# Nanobody variants against an IF-2 N-terminal domain-containing protein

The target is the translation initiation factor IF-2 N-terminal domain-containing protein from Actinomycetes.

Target sequence: MYAISTAAEILGVTPSALEAALERGETIATLTEACGLDLDHMTESLVNAEVPDIEALAMIAGFDSDEIAQFGAEVRQYVTSFIHDGEQAANRRFDGPVLAAA

Starting nanobody, numbered sequentially along the chain: QWQLVESGGGLVQAGGSLRLSCTASGFTSSPFLMGWYRQTAGNEREWVAFIFLSGNTFYADSVKGRFTISRDNAKNTVYLQMNSLKPEDTAVYYCATFQVLLGASLSWGQGTPVTVSS

This is the structural model for those sequences.
């Protein structure tokens, strides 16, 4: 049910083979294109693999329906960045211009 | 196994300020969402403020305009700047993270007590 396992299944590889490729600097985007597969389908599949579980956790955590919908949008943005930039996108800084420059 | 370590709690007079921090150690990547819950005596935990990896934020209505959340993804650290503190802000503040990609999960720290005296 995890995004990594879903991507590996679509690519026709094991999850560990996919993880090794990502560690070498390949991306899900480049691997999908190299296999001749539809990148939009890959993106939607990974989003759909994550959204139901994170929304359920947000509900348990006490967020309301409008806030829970924003979790879905944030998962899409996070997954899209991961597909194109890999784990380095997950380490991007967000404490600078939004807070300090204002 | 990763850990969440809170710091910065303490005793402060009403109108004062505190800065809480929480460091997530043992992660291979930055958490999808980091933030803070608080719990007063006898009450369930209520969320206070959360920040996504994107930089987008949630604030509870009771803290809007007084608290500011930020994160440093290189250090896997979230900060809560608490200004204009009131006695009703007295609680144990728990760091929390949401994770994705390797399975959706929610994790909590041990808590840091904050006491606001009148």
């Amino acid at each position: 049910m995890y995004a990594i396992s879903t991507a590996a299944e679509i690519l026709g590889v094991t999850p560990s083979a996919l993880e090794a490729a990502l560690e070498r600097g390949e991306t899900i985007a480049t691997l999908t294109e190299a296999c001749g597969l539809d990148l939009d389908h890959m993106t939607e599949s990974l989003v759909n693999a994550e959204v139901p579980d994170i929304e359920a956790l947000a509900m348990i955590a006490g967020f309301d329906s409008d806030e829970i919908a924003q979790f879905g949008a944030e998962v899409r943005q996070y997954v899209t960045s991961f597909i194109h930039d890999g784990e380095q996108a997950a380490n991007r800084r967000f404490d600078g211009p939004v807070l300090a420059a204002a | 196994q990763w850990q969440l370590v809170e710091s910065g709690g303490g005793l402060v007079q009403a109108g004062g300020s505190l800065r809480l921090s929480c460091t997530a150690s043992g992660f291979t990547s930055s958490p999808f969402l980091m933030g803070w819950y608080r719990q007063t005596a006898g009450n369930e935990r209520e969320w206070v403020a959360f920040i996504f990896l994107s930089g987008n934020t949630f604030y509870a209505d009771s803290v809007k305009g007084r608290f500011t959340i930020s994160r440093d993804n290189a250090k896997n650290t979230v900060y809560l700047q608490m200004n204009s503190l009131k006695p009703e802000d007295t609680a144990v503040y728990y760091c929390a993270t949401f994770q994705v990609l390797l399975g959706a999960s929610l994790s909590w720290g041990q808590g840091t007590p904050v006491t606001v005296s009148s």

All structures and binding outcomes here are computed predictions, and none has been measured.

## 1. F52N

The binder's Phe52, in CDR2, rests against target Gln70, Phe71 and Glu74. Could F52N boost predicted binding over the starting design, which is the first incumbent?

Result: No, it likely reduces binding sharply. The variant cannot be placed reliably on the target, so its contacts are unknown. A small, polar amide probably cannot replace the ring's broad packing surface.

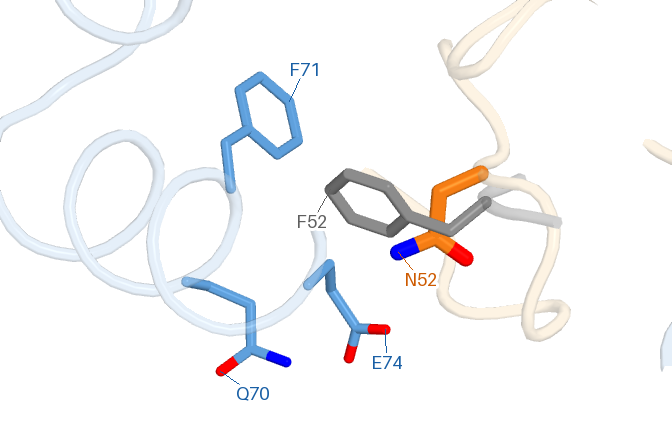
F52N beside target Gln70, Phe71 and Glu74, with the old side chain gray, the new one orange and target residues blue. Each close-up shows one of several predicted models, with close polar atoms joined by dashes; some don't hold up in repeat predictions, and the text doesn't count them.

## 2. L101N

In CDR3, Leu101 packs against target Tyr78 and Phe82 while its backbone hydrogen-bonds to Glu50. Is the L101N variant predicted to be the better binder?

Result: No, it is predicted to be worse. The binder shifts, the hydrogen bond disappears, and Asn101 only grazes target Tyr78, Glu87 and Asn91. This aromatic patch appears to need a nonpolar partner.

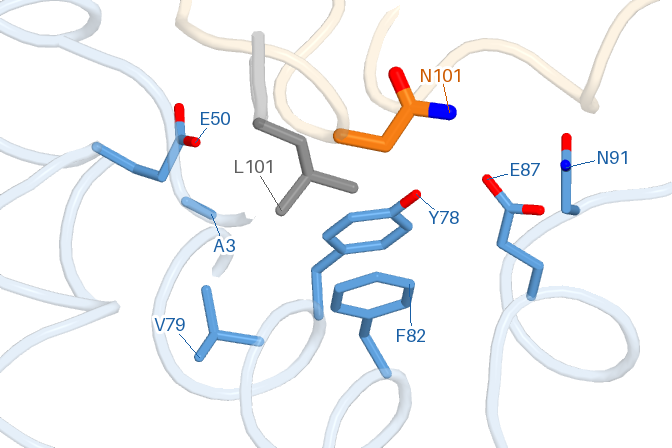
L101N with target Glu50, Tyr78, Phe82, Glu87 and Asn91.

## 3. F58A

Phe58 of CDR2 lies against target Glu67 and Gln70. If the budget covers only designs predicted to improve binding, does F58A qualify?

Result: It doesn't; predicted binding goes down. The binder moves, and Ala58 scarcely reaches target Gln70. A methyl group probably offers too little packing, and it cannot compensate with a hydrogen bond.

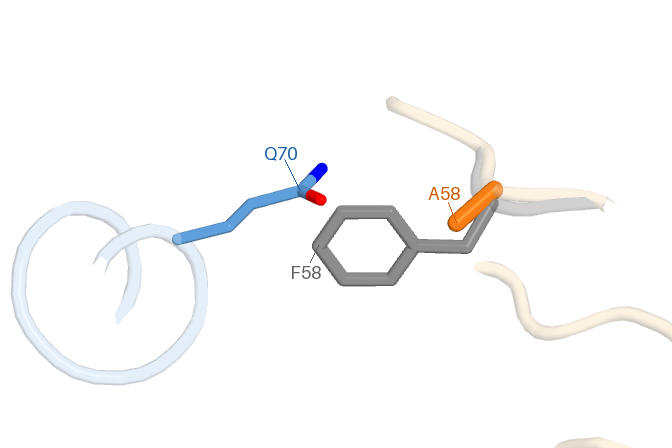
F58A near target Gln70, with the old binder laid onto the new pose.

## 4. L53I

Leu53, in CDR2, contacts target Tyr78 and Phe94. True or false: relative to the incumbent, L53I is expected to favor binding.

Result: False; predicted binding is about the same, so the incumbent stays. In a shifted pose, Ile53 keeps target Tyr78 but loses Phe94, suggesting that the Phe94 contact is dispensable.

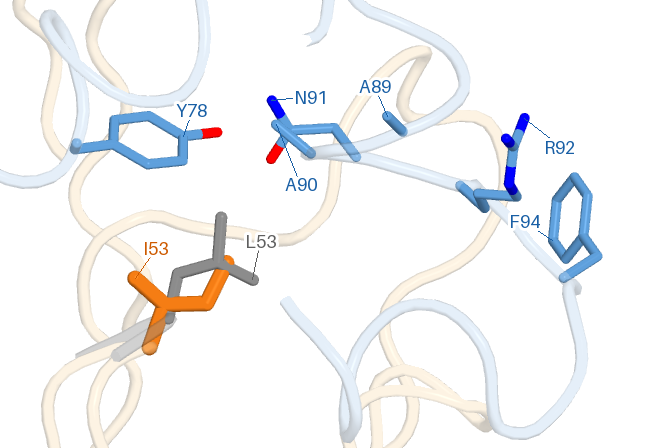
L53I with target Tyr78, Ala90 and Phe94.

## 5. V100L

Val100 of CDR3 sits against target Ile54 and Tyr78. How does V100L affect predicted affinity?

Result: It has no discernible effect and is not kept. Leu100 touches the same residues. As the binder shifts, its Ser30 backbone hydrogen-bonds to target Tyr78, and its Trp47 to the backbone of target Gly62. The contacts do not explain why these additions bring no benefit.

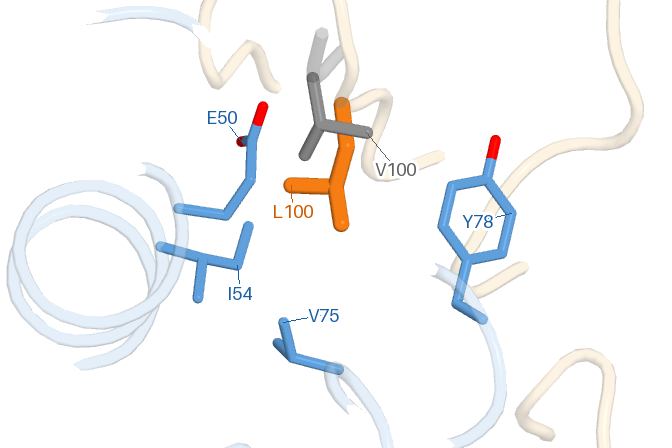
V100L among target Glu50, Ile54, Val75 and Tyr78.

## 6. F32L/F98L

Phe32 in CDR1 touches target Phe71, Glu74, Val75 and Tyr78, while Phe98 in CDR3 touches target Ile54, Leu57, Ala58, Phe63 and Phe71. Could F32L/F98L boost modelled binding?

Result: No, it likely reduces binding. The pose changes, leaving Leu32 with only target Val75 and Leu98 with target Ile54 and Phe71. Leucines probably cover this largely hydrophobic surface less fully than rings do, though the cost of each replacement cannot be separated.

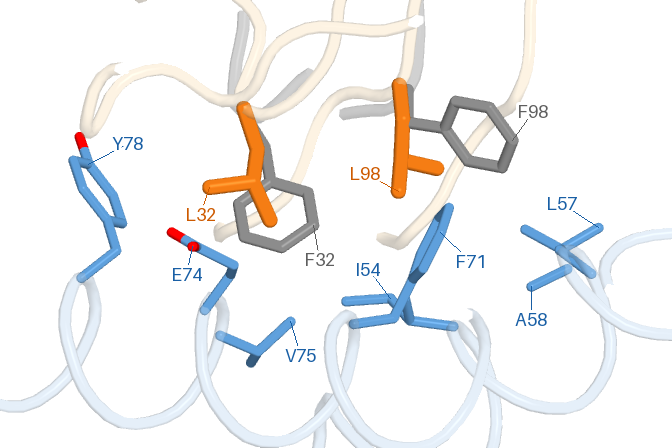
F32L/F98L with target Ile54, Leu57, Phe71, Val75 and Tyr78.

## 7. S54K

The binder's Ser54, in CDR2, hydrogen-bonds to target Glu74. Is S54K predicted to give the better binder?

Result: No, it is predicted to be worse. Lys54 forms a salt bridge with target Glu74, hydrogen-bonds to Gln77 and touches Phe94. However, the binder moves, parting its Phe52 from target Gln70 and its Phe98 from target Ile54. Accommodating the long side chain may cost more than the charge pairing returns.

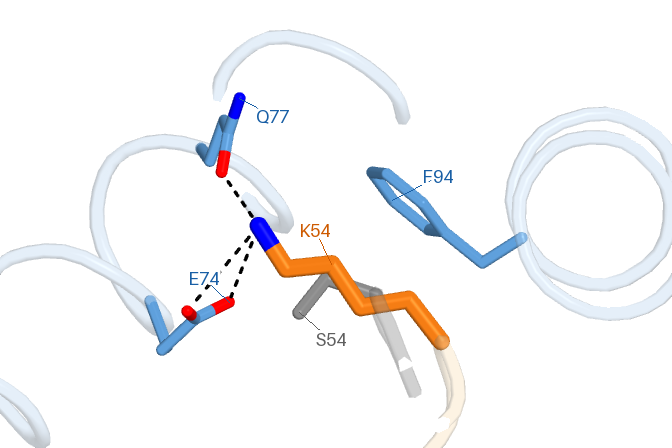
S54K with target Glu74, Gln77 and Phe94.

## 8. F50W

Phe50 of CDR2 leans on target Phe63. Does F50W earn a place in a budget reserved for predicted improvements?

Result: It doesn't; computed binding falls. Trp50 reaches target Leu57, Ala58, Ala61, Phe63 and Phe71, and the shifted binder gains contacts with target Glu74 and Phe94. Yet binder Leu33, Phe52 and Phe58 lose target Phe71, Gln70 and Glu67, respectively. The bulkier ring seems to gain its packing at its neighbors' expense.

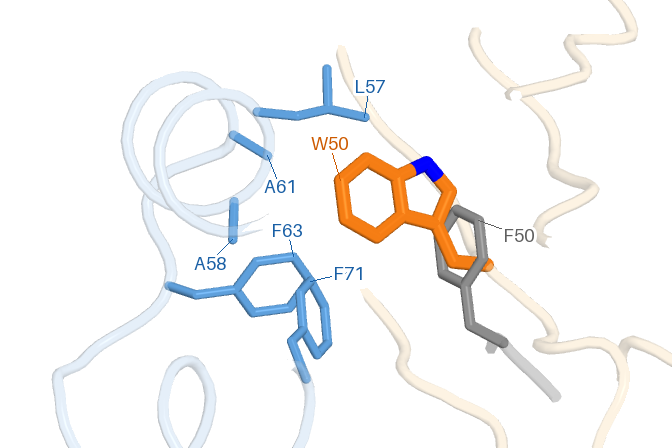
F50W with target Leu57, Ala58, Ala61, Phe63 and Phe71.

## 9. L33V/N56G

Leu33 in CDR1 touches target Phe71, and Asn56 in CDR2 hydrogen-bonds to target Glu74. True or false: L33V/N56G is expected to favor binding over the incumbent.

Result: False; it is predicted to disfavor binding. The pose shifts, and Val33 still meets target Phe71, but Gly56 has no lasting contact. Losing the bond to Glu74 is a plausible cause, although neither replacement is tested alone.

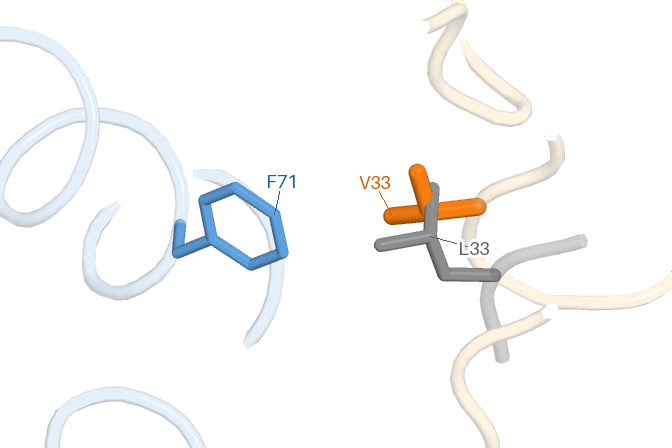
L33V beside target Phe71.

## 10. S54I

The incumbent retains Ser54 in CDR2, with its hydrogen bond to target Glu74. What does S54I do to predicted affinity?

Result: Predicted affinity decreases greatly. The binder repositions, and its new isoleucine lies against target Glu74, Gln77 and Phe94 without that bond. Covering a carboxylate with a nonpolar group is probably costly, which would also explain why isoleucine fares worse than lysine.

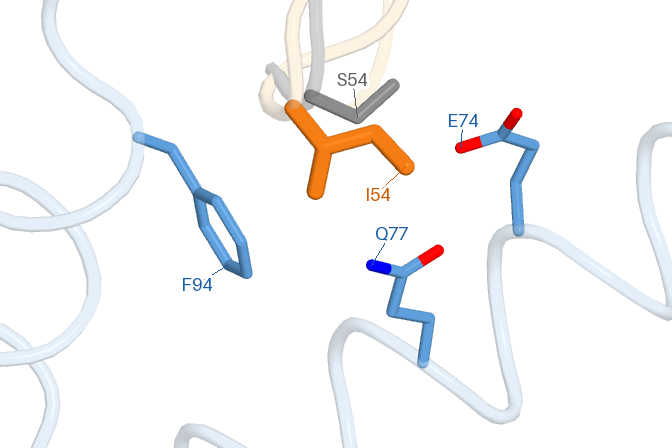
S54I with target Glu74, Gln77 and Phe94.

## 11. F58N

CDR2 still presents Phe58 to target Glu67 and Gln70. Could F58N strengthen predicted binding?

Result: No, binding likely stays level, and the starting design remains the incumbent. In an adjusted pose, Asn58 hydrogen-bonds to target Gln70. That bond may offset the lost packing in a way alanine cannot.

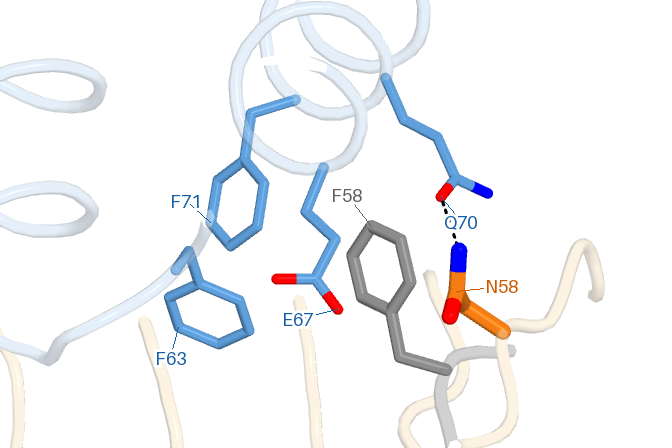
F58N with target Phe63, Glu67, Gln70 and Phe71.

## 12. F52R/S105L

Phe52 in CDR2 covers target Gln70, Phe71 and Glu74, whereas Ser105 in CDR3 just brushes target Leu57. Is F52R/S105L predicted to be the better binder?

Result: No, it is predicted to be far worse, and no dependable binding arrangement emerges. The resemblance to F52N points toward loss of the ring, but a contribution from S105L cannot be excluded.

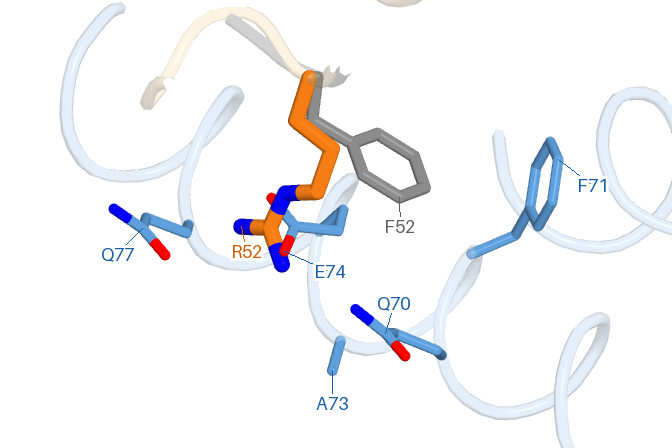
F52R near target Gln70, Phe71 and Glu74, with the variant laid onto the earlier design's pose.

## 13. F58L

The ring of Phe58 in CDR2 contacts target Glu67 and Gln70. With funds only for designs expected to bind better, does F58L qualify?

Result: It qualifies; predicted binding goes up, and this design becomes the incumbent. Leu58 keeps those partners and adds target Phe63 and Phe71. As the binder resettles, its Trp47 hydrogen-bonds to the backbone of target Gly62 and its Ser54 meets target Phe94. Leucine's branched shape probably fits beside the target's rings better than phenylalanine does, while offering more nonpolar surface than alanine or asparagine.

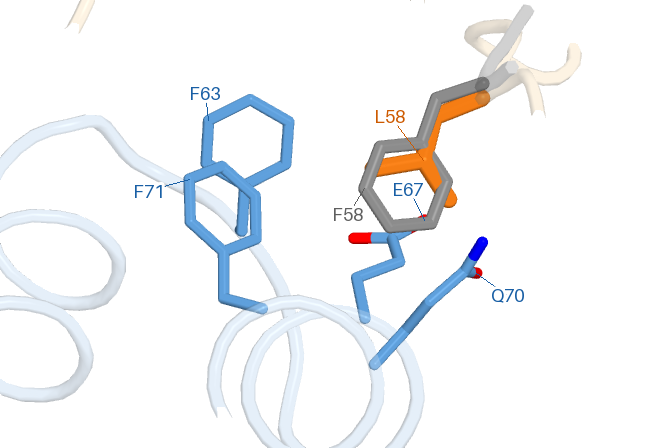
F58L with target Phe63, Glu67, Gln70 and Phe71.

## 14. S29Y

Ser29, in CDR1, makes only glancing contact with target Glu87. True or false: adding S29Y to the F58L incumbent is expected to favor binding.

Result: True; predicted binding improves, and S29Y is carried forward. Tyr29 packs against target Ile4, Phe82 and Glu87 and hydrogen-bonds to Glu19. The pose shifts, and binder Ser54 lets go of target Phe94. Tyrosine appears to span a gap that serine cannot, bringing a ring to nonpolar residues and a hydroxyl to an acidic one.

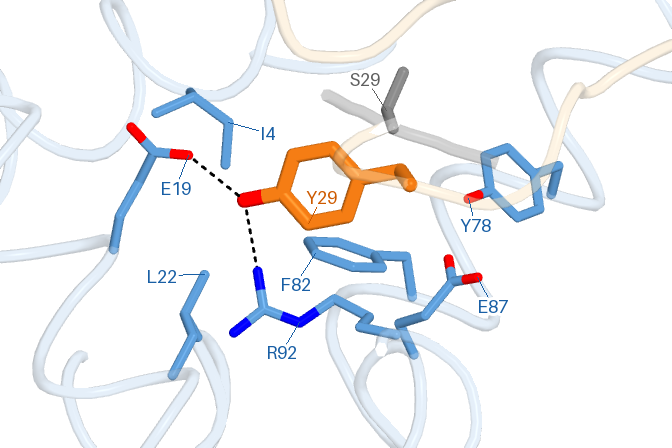
S29Y with target Ile4, Glu19, Phe82 and Glu87.

## 15. L33A/L53I

In the S29Y/F58L incumbent, Leu33 of CDR1 touches target Phe71, and Leu53 of CDR2 touches target Tyr78. What is the effect of L33A/L53I on modelled affinity?

Result: Modelled affinity increases, and both replacements join the incumbent. Ala33 makes no persistent target contact, while Ile53 keeps Tyr78 and adds target Ala90. The added packing may help, or the smaller alanine may ease crowding. L53I alone is neutral in design 4, but the background differs, so neither replacement can take sole credit.

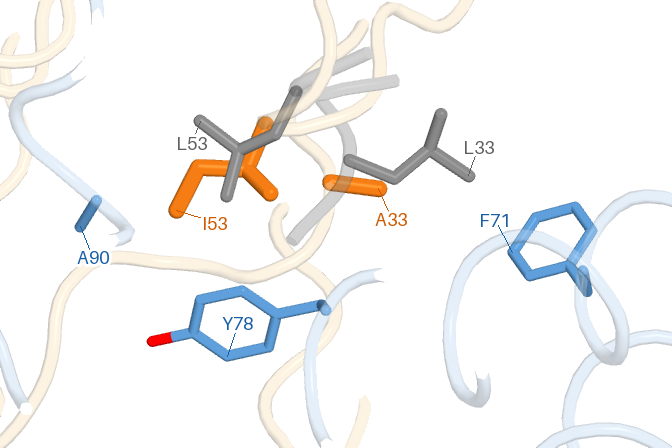
L33A/L53I with target Phe71, Tyr78 and Ala90.

## 16. T57Q/L102R

The binder's Thr57, in CDR2, rests on target Ala102, and its Leu102, in CDR3, rests on target Ile4. Could T57Q/L102R boost predicted binding?

Result: No, binding likely stays level, and the incumbent stands. Gln57 only skims target Gln70 and Pro97, while Arg102 keeps Ile4 and forms a salt bridge with target Glu19. Binder Val100 gains target Val75, but binder Tyr29 loses Ile4 and Phe82, and the binder's Ser30 backbone loses its hydrogen bond to target Glu87. The gains and losses plausibly cancel.

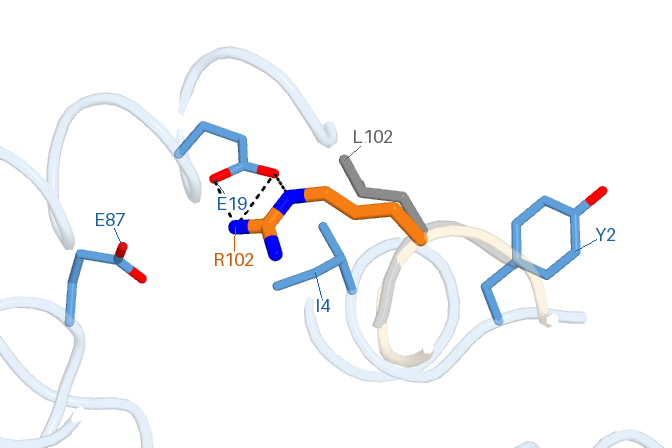
L102R with target Tyr2, Ile4, Glu19 and Glu87.

## What this target wants from a binder

The best design overall carries S29Y/L33A/L53I/F58L. Its interface is modelled with confidence, and it is predicted to bind far better than the start.

Final sequence: QWQLVESGGGLVQAGGSLRLSCTASGFTYSPFAMGWYRQTAGNEREWVAFIFISGNTLYADSVKGRFTISRDNAKNTVYLQMNSLKPEDTAVYYCATFQVLLGASLSWGQGTPVTVSS

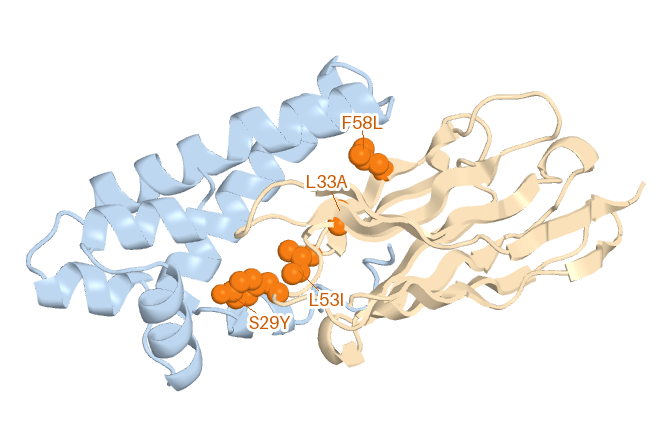
The final complex, with the target pale blue, the binder pale orange and the side chains of S29Y/L33A/L53I/F58L as orange spheres.

The predictions favor broad hydrophobic coverage of the target surface around Ile54, Phe63, Phe71, Tyr78 and Phe82. On the binder, that means keeping the ring of Phe52, the Phe32 and Phe98 pair, and a nonpolar side chain at 101. Leucine is the best residue tried at 58, and tyrosine at 29 extends the interface toward target Ile4 and Glu19. Binder Ala33 and Ile53 are favored together.

Target Glu74 appears to want compact hydrogen-bonding partners: serine at binder position 54 and, less certainly, asparagine at 56.

The predictions argue against polar replacements at binder positions 52 and 101, alanine at 58, tryptophan at 50, and long or hydrophobic side chains at 54. They favor new contacts that leave the surrounding packing largely intact, since neither an added salt bridge nor a larger ring brings a predicted gain here when neighboring residues lose their hold.